Side-chain replacements in a minibinder designed against a ComFB family protein

The target is a late competence development ComFB family protein from Eubacteriales.

Target sequence: MNGEDANSYVIKNVVEELVAFHLDDCIAAAGTCGCPRCRADITAYTLNHFPPRYVVTEMGDILVRANMMTPQSGADIIAEVMQAIKVVSQSPHHKSESPVG

Starting binder sequence: MKESKRKLIEKLKEKFRNYGYEEQKFLIKYKIEEDGGEVTEEEAREFAKFAKKQNEKELDKLIEIILKN

The two are predicted to dock like this:
Amino acid sequence: MNGEDANSYVIKNVVEELVAFHLDDCIAAAGTCGCPRCRADITAYTLNHFPPRYVVTEMGDILVRANMMTPQSGADIIAEVMQAIKVVSQSPHHKSESPVG
Amino acid sequence: MKESKRKLIEKLKEKFRNYGYEEQKFLIKYKIEEDGGEVTEEEAREFAKFAKKQNEKELDKLIEIILKN
């Protein structure tokens, strides 16, 4: 037991992967900017407003994803991403300047 | 081994069918409106259809992951 390196395990947040899974389709459905900065802002907003789900193993990954396929547990990710898109699109931080005039 | 994976996949498909997923997505969209969002009834209905489609894609991805491992 002593001498084992606990740092050999990698912790993954399933919510981060689920947000990435839906992000392009949500941006396209909203018709808003999908540049790298807007994607990062949308992702950060979502992750700060949605509970994380950390896993260590492949079986844990499968079980958490399966559990979040219920309307109560995981149904809110898409809604949170769409809310984040609304917030970011109102005050985007991307570089899109045309100083004419 | 493969039989346990098939049983899990069947349970997932049944869960998706039995929960009235489209209706519950519509209600979730309506709740976002209460929190300060403004949407019409038609926009909420369209959002629910989109959300159902996204969840079908997520189910397909999860089935792929189960079968790969």

None of these binders has been made or assayed, so all structures and binding effects are predictions.

Mutant 1 changes the starting binder's Tyr21 to Ile, Gln24 to Phe and Leu62 to Glu, and ranks far worse. The model cannot place it reliably on the target. Leu62 normally lies against the target's Ile62, Arg65 and Ala66, and burying a carboxylate in this largely nonpolar patch is probably costly, although the other replacements may contribute. The starting sequence remains the working design.

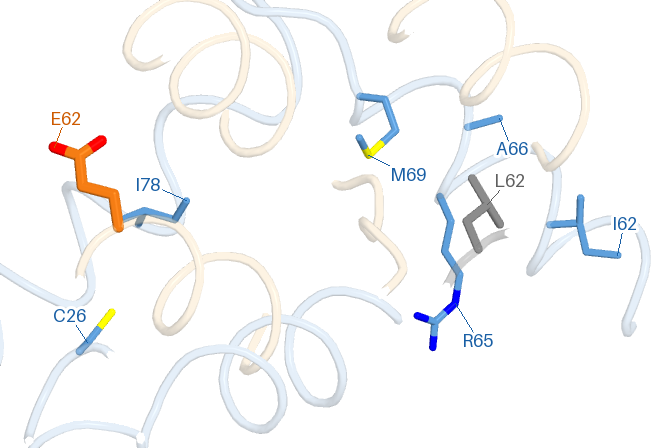
Leu62 to Glu, overlaid on the earlier pose near target Ile62, Arg65 and Ala66, with the old side chain gray, the new one orange and target residues blue. The close-ups each come from a single predicted structure, whose polar contacts are dashed; the text counts only contacts that most of the models share.

Mutant 2, with Leu8 to Met and Gln54 to Asn, is much less likely to bind, by the model. Its position on the target is uncertain. In the working design Leu8 only grazes target Ile62, whereas Gln54 hydrogen bonds to target His22 and Asp25. Asn has the same amide on a chain one methylene shorter and may not reach these partners.

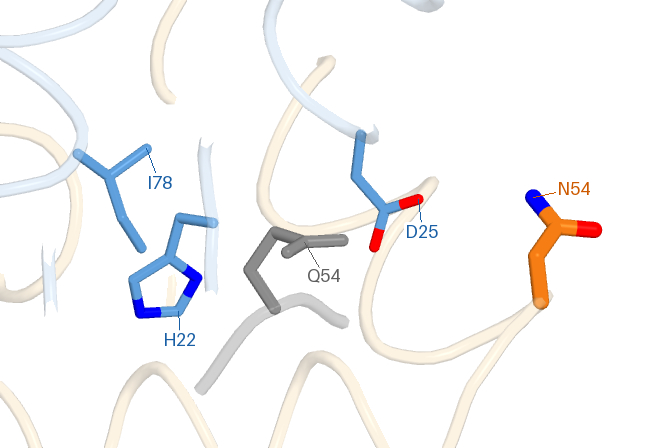
Gln54 to Asn, overlaid on the earlier pose near target His22, Asp25 and Ile78.

Mutant 3 combines Val39 to Leu, Asn55 to Ser and Leu59 to Phe, and the modelled interaction gets stronger. Position 39 has no lasting target contact in either form, and Ser55 gives up the faint contacts of Asn55. Phe59, in helix 3, meets target Met69 as Leu did, but offers an aromatic face, a good partner for methionine. The binder's Lys15 and Tyr19 also gain contact with Met69, and Tyr19 now hydrogen bonds to the backbone of target Thr70. A closer fit around Met69 may explain the gain, though no replacement is tested alone. This mutant becomes the working design.

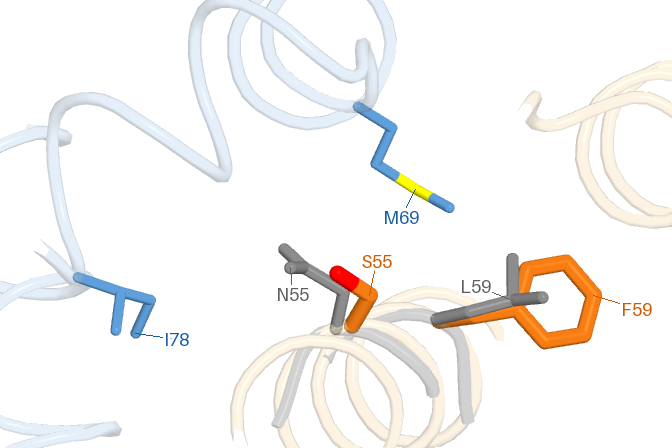
Leu59 to Phe and Asn55 to Ser, with target Met69 and Ile78.

In mutant 4, Ile28 to Leu and Phe47 to Leu, predicted affinity increases greatly. Leu28, in helix 2, keeps the contact with target Ala75 and adds Ile78. Phe47 rested on target Ile78, Ala79 and Met82, while the smaller Leu only brushes Ile78 and Met82, and the binder's Phe50 now reaches Met82. Removing one ring may let its neighbours settle better on this hydrophobic surface. Both replacements are carried into the working design.

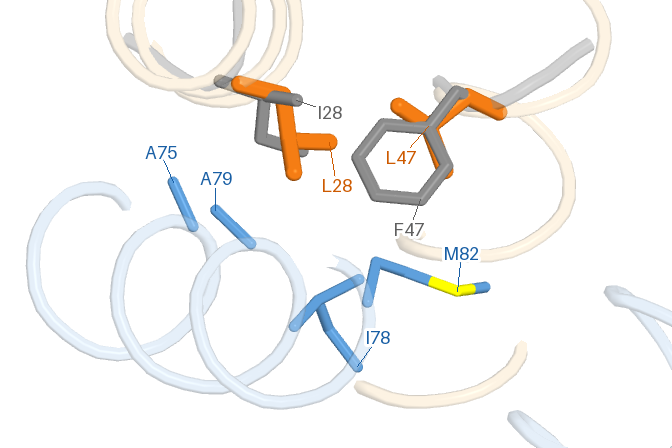
Phe47 to Leu and Ile28 to Leu, with target Ala75, Ile78, Ala79 and Met82.

With Lys5 to Met and Lys15 to Glu, mutant 5 ranks far lower than the new working design. Met5 adds contacts with target Met59 and Ile62. However, Lys15 in helix 1 donated a hydrogen bond to the backbone of target Ala66 and lay along Met69. Glu cannot donate that bond and hardly reaches Met69, and the binder's Tyr19 loses Met69 too. These losses plausibly outweigh the additions.

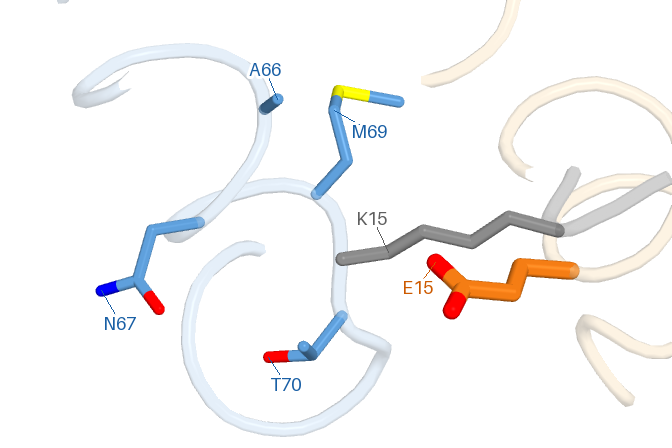
Lys15 to Glu, with target Ala66, Asn67, Met69 and Thr70.

Mutant 6 carries Lys5 to Met, Gly20 to Ser and Gln54 to Lys, and it ranks much worse. No dependable binding arrangement emerges. Lys could in principle pair with target Asp25, but it is longer than Gln and cannot accept a hydrogen bond. Together with the Asn mutant, this suggests that target His22 and Asp25 call for both the length and the amide of Gln.

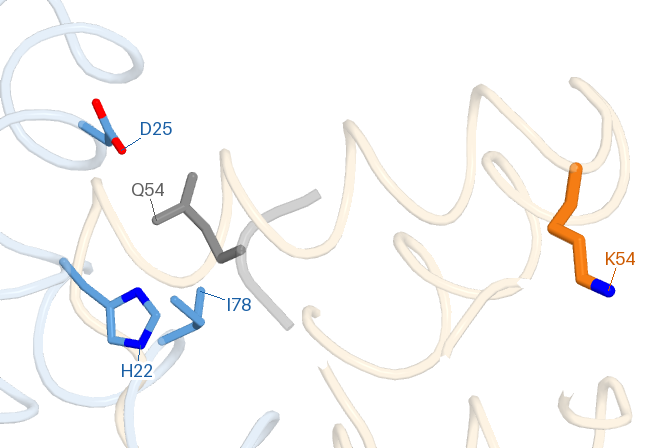
Gln54 to Lys, overlaid on the earlier pose near target His22, Asp25 and Ile78.

For mutant 7, with Tyr19 to Met, Lys31 to Arg and Leu62 to Met, the modelled interaction gets much weaker. Met19 still touches target Met69, Thr70 and Pro71 but lacks the hydroxyl for the backbone hydrogen bond. Met62 trades target Ile62 for Met69, and the binder's Phe50 loses target Met82. Arg31 keeps the salt bridge to target Glu80 and adds one to Asp76, which apparently does not compensate.

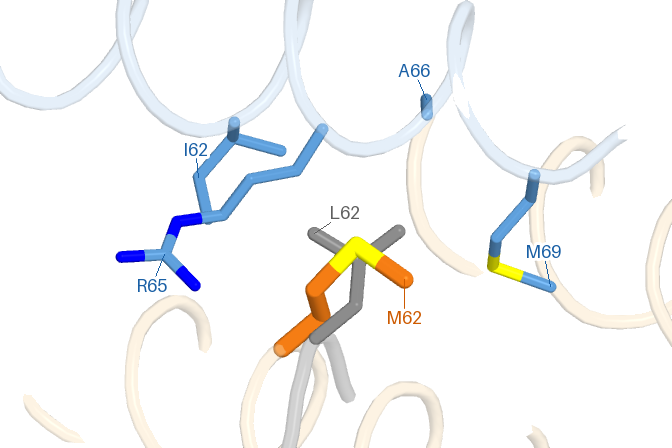
Leu62 to Met, with target Ile62, Arg65, Ala66 and Met69.

Predicted affinity decreases sharply in mutant 8, which has Leu8 to Met, Leu12 to Tyr and Tyr19 to Met. Met8 reaches target Met59 and Tyr12 rests on target Ala66. Yet the hydrogen bond from position 19 is again missing, and the binder's Leu62 and Phe50 lose target Arg65 and Met82, respectively. Extra bulk on helix 1 may disturb the seating of helix 3.

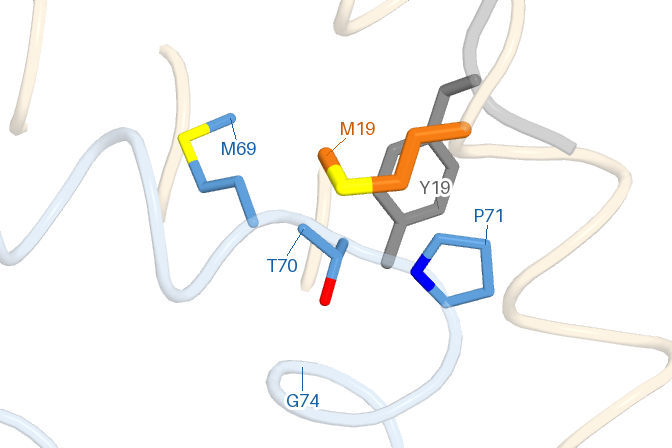
Tyr19 to Met, with target Met69, Thr70, Pro71 and Gly74.

Mutant 9 brings together Lys15 to Glu, Glu23 to Ala and Lys31 to Arg, and is far less likely to bind, by the model. Neither Glu15 nor Arg31 holds a target contact, and Ala23 keeps only a trace of the contact with target Pro71. Since Arg31 forms salt bridges in mutant 7, their absence here probably reflects a shifted binder rather than a fault of arginine itself.

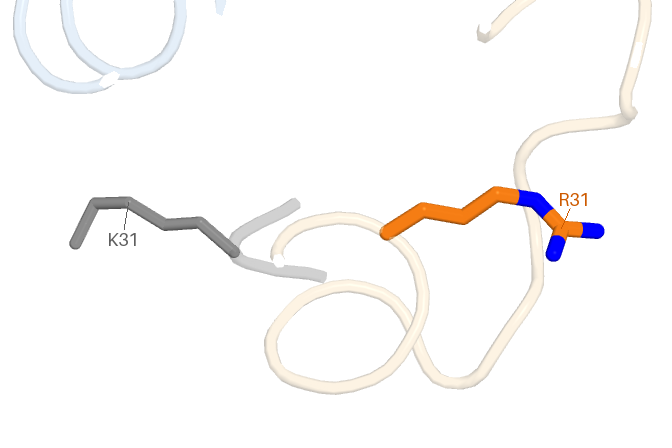
Lys31 to Arg, with the old binder overlaid on the new pose and no target residue near enough to draw.

Mutant 10 (Lys5 to Met, Gly37 to Asn and Leu62 to Met) ranks lower. Met5 touches target Met59, and Asn37 gains hydrogen bonds to target Gln83 and Lys86. As before, Met62 exchanges target Ile62 for Met69, and Phe50 loses target Met82. Branched Leu may fit position 62 better than flexible Met, and new bonds at the rim do not appear to make up the difference.

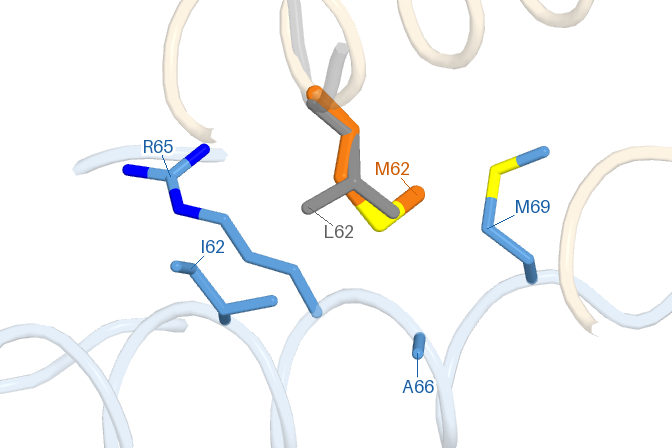
Leu62 to Met, with target Ile62, Arg65, Ala66 and Met69.

Mutant 11 changes Asp35 to Glu, Phe50 to Tyr and Phe59 to Val, and ranks far worse. The model finds no trustworthy placement. Phe50 normally sits among target Asp25, Cys26, Ala29, Ile78 and Met82, where an added hydroxyl may not fit. Val59 would offer target Met69 much less surface, and Glu35 retains a negative charge that could repel target Glu80.

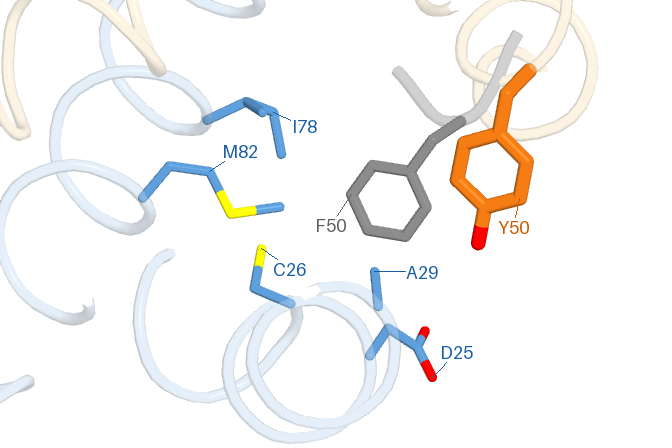
Phe50 to Tyr, overlaid on the earlier pose near target Asp25, Cys26, Ala29, Ile78 and Met82.

With Tyr19 to Met, Gln24 to Arg and Leu27 to Tyr, mutant 12 is much less likely to bind, by the model. Its docking is unresolved, so its contacts cannot be read. All three original residues touch target Pro71, and larger side chains at 24 and 27 may crowd this spot just as the Tyr19 hydrogen bond is removed.

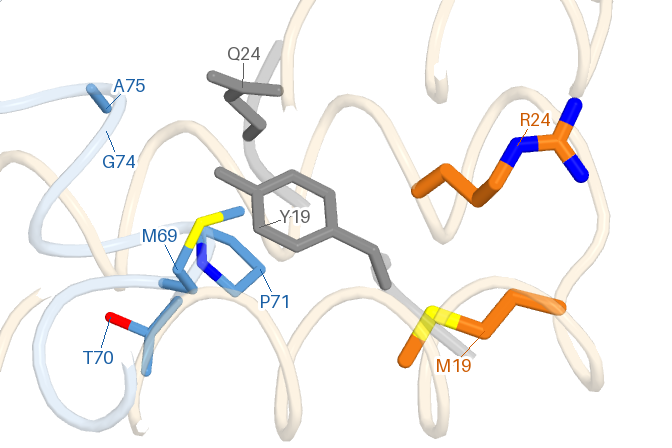
Tyr19 to Met and Gln24 to Arg, overlaid on the earlier pose near target Met69, Thr70, Pro71 and Ala75.

In mutant 13, Tyr19 to Gln, Gln24 to Trp and Ile66 to Met, predicted affinity decreases greatly. Trp24 spreads from target Pro71 onto Gly74 and Ala75, and Met66 keeps target Ile62. Gln19, however, retains only Pro71, losing Met69 and the bond to Thr70, while the binder's Lys15 also leaves Met69. A polar group alone seems a poor substitute for the ring and hydroxyl of Tyr.

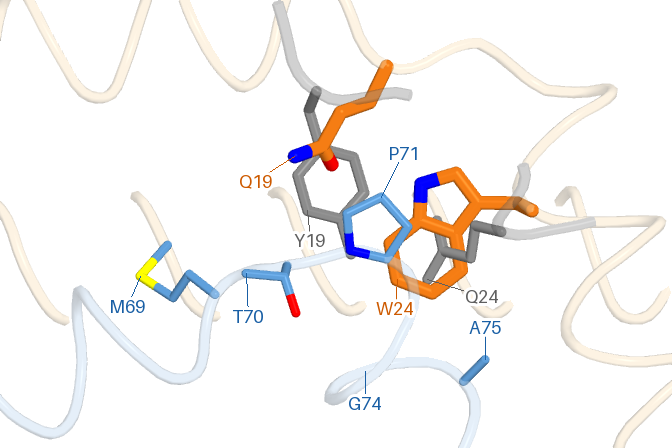
Tyr19 to Gln and Gln24 to Trp, with target Met69, Thr70, Pro71, Gly74 and Ala75.

The modelled interaction gets far weaker in mutant 14, with Leu8 to Arg, Ile32 to Leu and Leu47 to Ile. Arg8 reaches target Met59 and Leu32 settles on target Ala79, while Ile47 loses its light contacts and Lys15 leaves target Met69. These modest shifts do not clearly explain so large a drop.

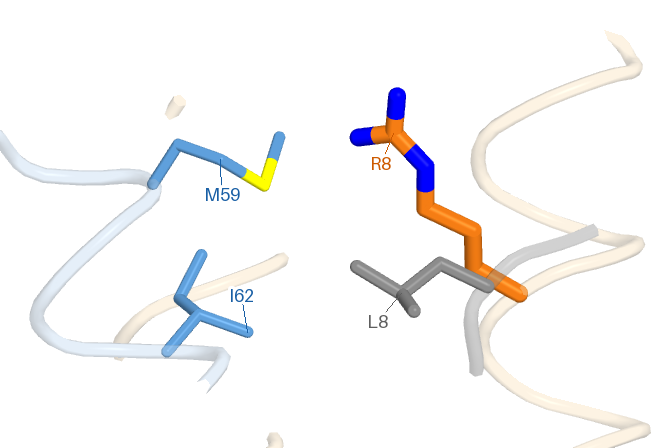
Leu8 to Arg, with target Met59 and Ile62.

Mutant 15 has Ile32 to Trp, Leu47 to Trp and Glu58 to Ser, and ranks much lower. Both indoles contact target Met82, but the binder's Leu28 loses target Ala75 and Ile78, perhaps because the large rings prop helix 2 away. The binder's Glu58 lay against target Phe21 and hydrogen bonded to His22, whereas the short Ser only skims them.

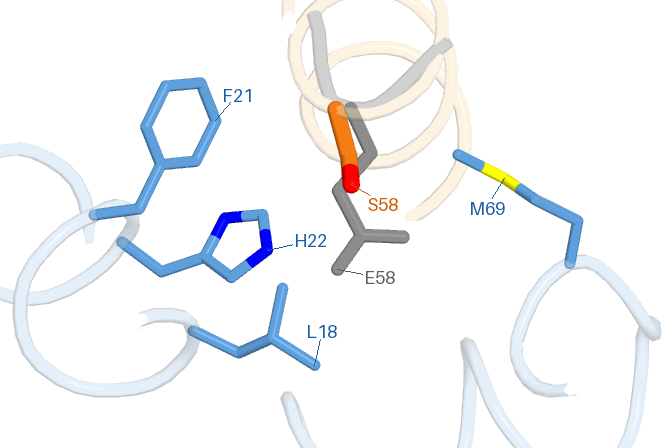
Glu58 to Ser, with target Leu18, Phe21, His22 and Met69.

Mutant 16, with Tyr19 to Met and Asp35 to Leu, ranks worse. Leu35 removes a negative charge near target Glu80 and contacts Ala79, Glu80 and Gln83, which should in principle help. Met19 preserves the nonpolar contacts but not the bond to target Thr70, making it the likelier cause of the decline.

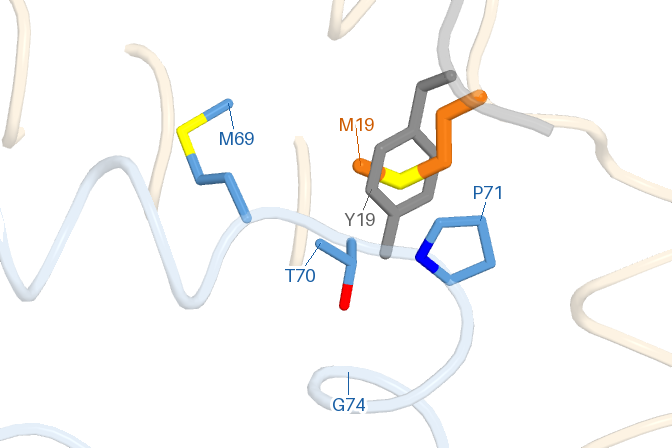
Tyr19 to Met, with target Met69, Thr70, Pro71 and Gly74.

For mutant 17, Leu12 to Tyr and Lys15 to Glu, predicted affinity decreases steeply. The model leaves its placement in doubt. Tyr12 would add bulk near target Ala66 while Glu15 removes the donor to that residue's backbone, consistent with the poor ranking of the other Glu15 mutants.

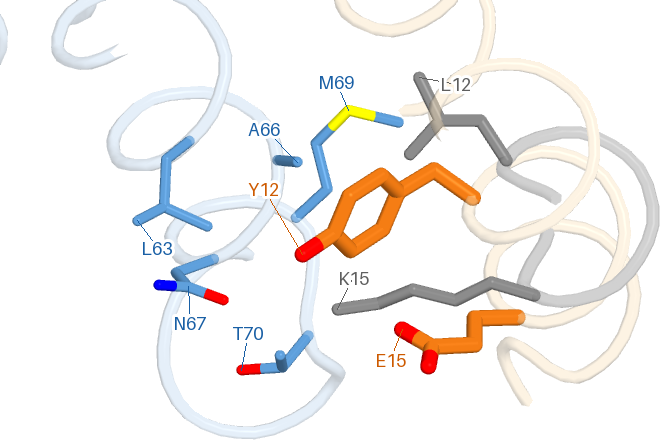
Lys15 to Glu and Leu12 to Tyr, with target Leu63, Ala66, Asn67, Met69 and Thr70.

The best design overall is mutant 4, which carries Ile28 to Leu, Val39 to Leu, Phe47 to Leu, Asn55 to Ser and Leu59 to Phe. It ranks far better than the start, and its interface is predicted with confidence.

Final binder sequence: MKESKRKLIEKLKEKFRNYGYEEQKFLLKYKIEEDGGELTEEEARELAKFAKKQSEKEFDKLIEIILKN

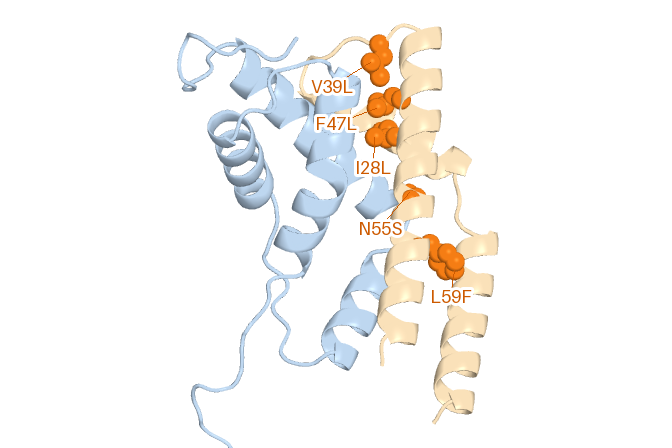
The final complex, with the target pale blue, the binder pale orange and the side chains that differ from the start as orange spheres.

Every mutant combines replacements, so preferences at single positions are inferences. The predictions favor a binder that covers two largely hydrophobic areas. At target Ile62, Ala66 and Met69, they favor Leu at binder position 62 and an aromatic Phe at 59. At target Ala75, Ile78 and Met82, they favor Leu28 and Phe50, with a modest Leu at 47 beside them. Around these areas they favor polar groups of the proper reach: Lys15 and Tyr19 bonding to the target backbone at Ala66 and Thr70, Gln54 and Glu58 engaging target His22, Gln54 and Lys57 meeting target Asp25, and a positive charge at 31 facing target Glu80.

The predictions disfavor acidic residues at binder positions 15 and 62, Met at 62, loss of Tyr19, and a shorter or charged residue at 54. Large side chains crowded against target Pro71 or Met82 also appear unwelcome, as do extra contacts at the rim that come at the expense of the central fit.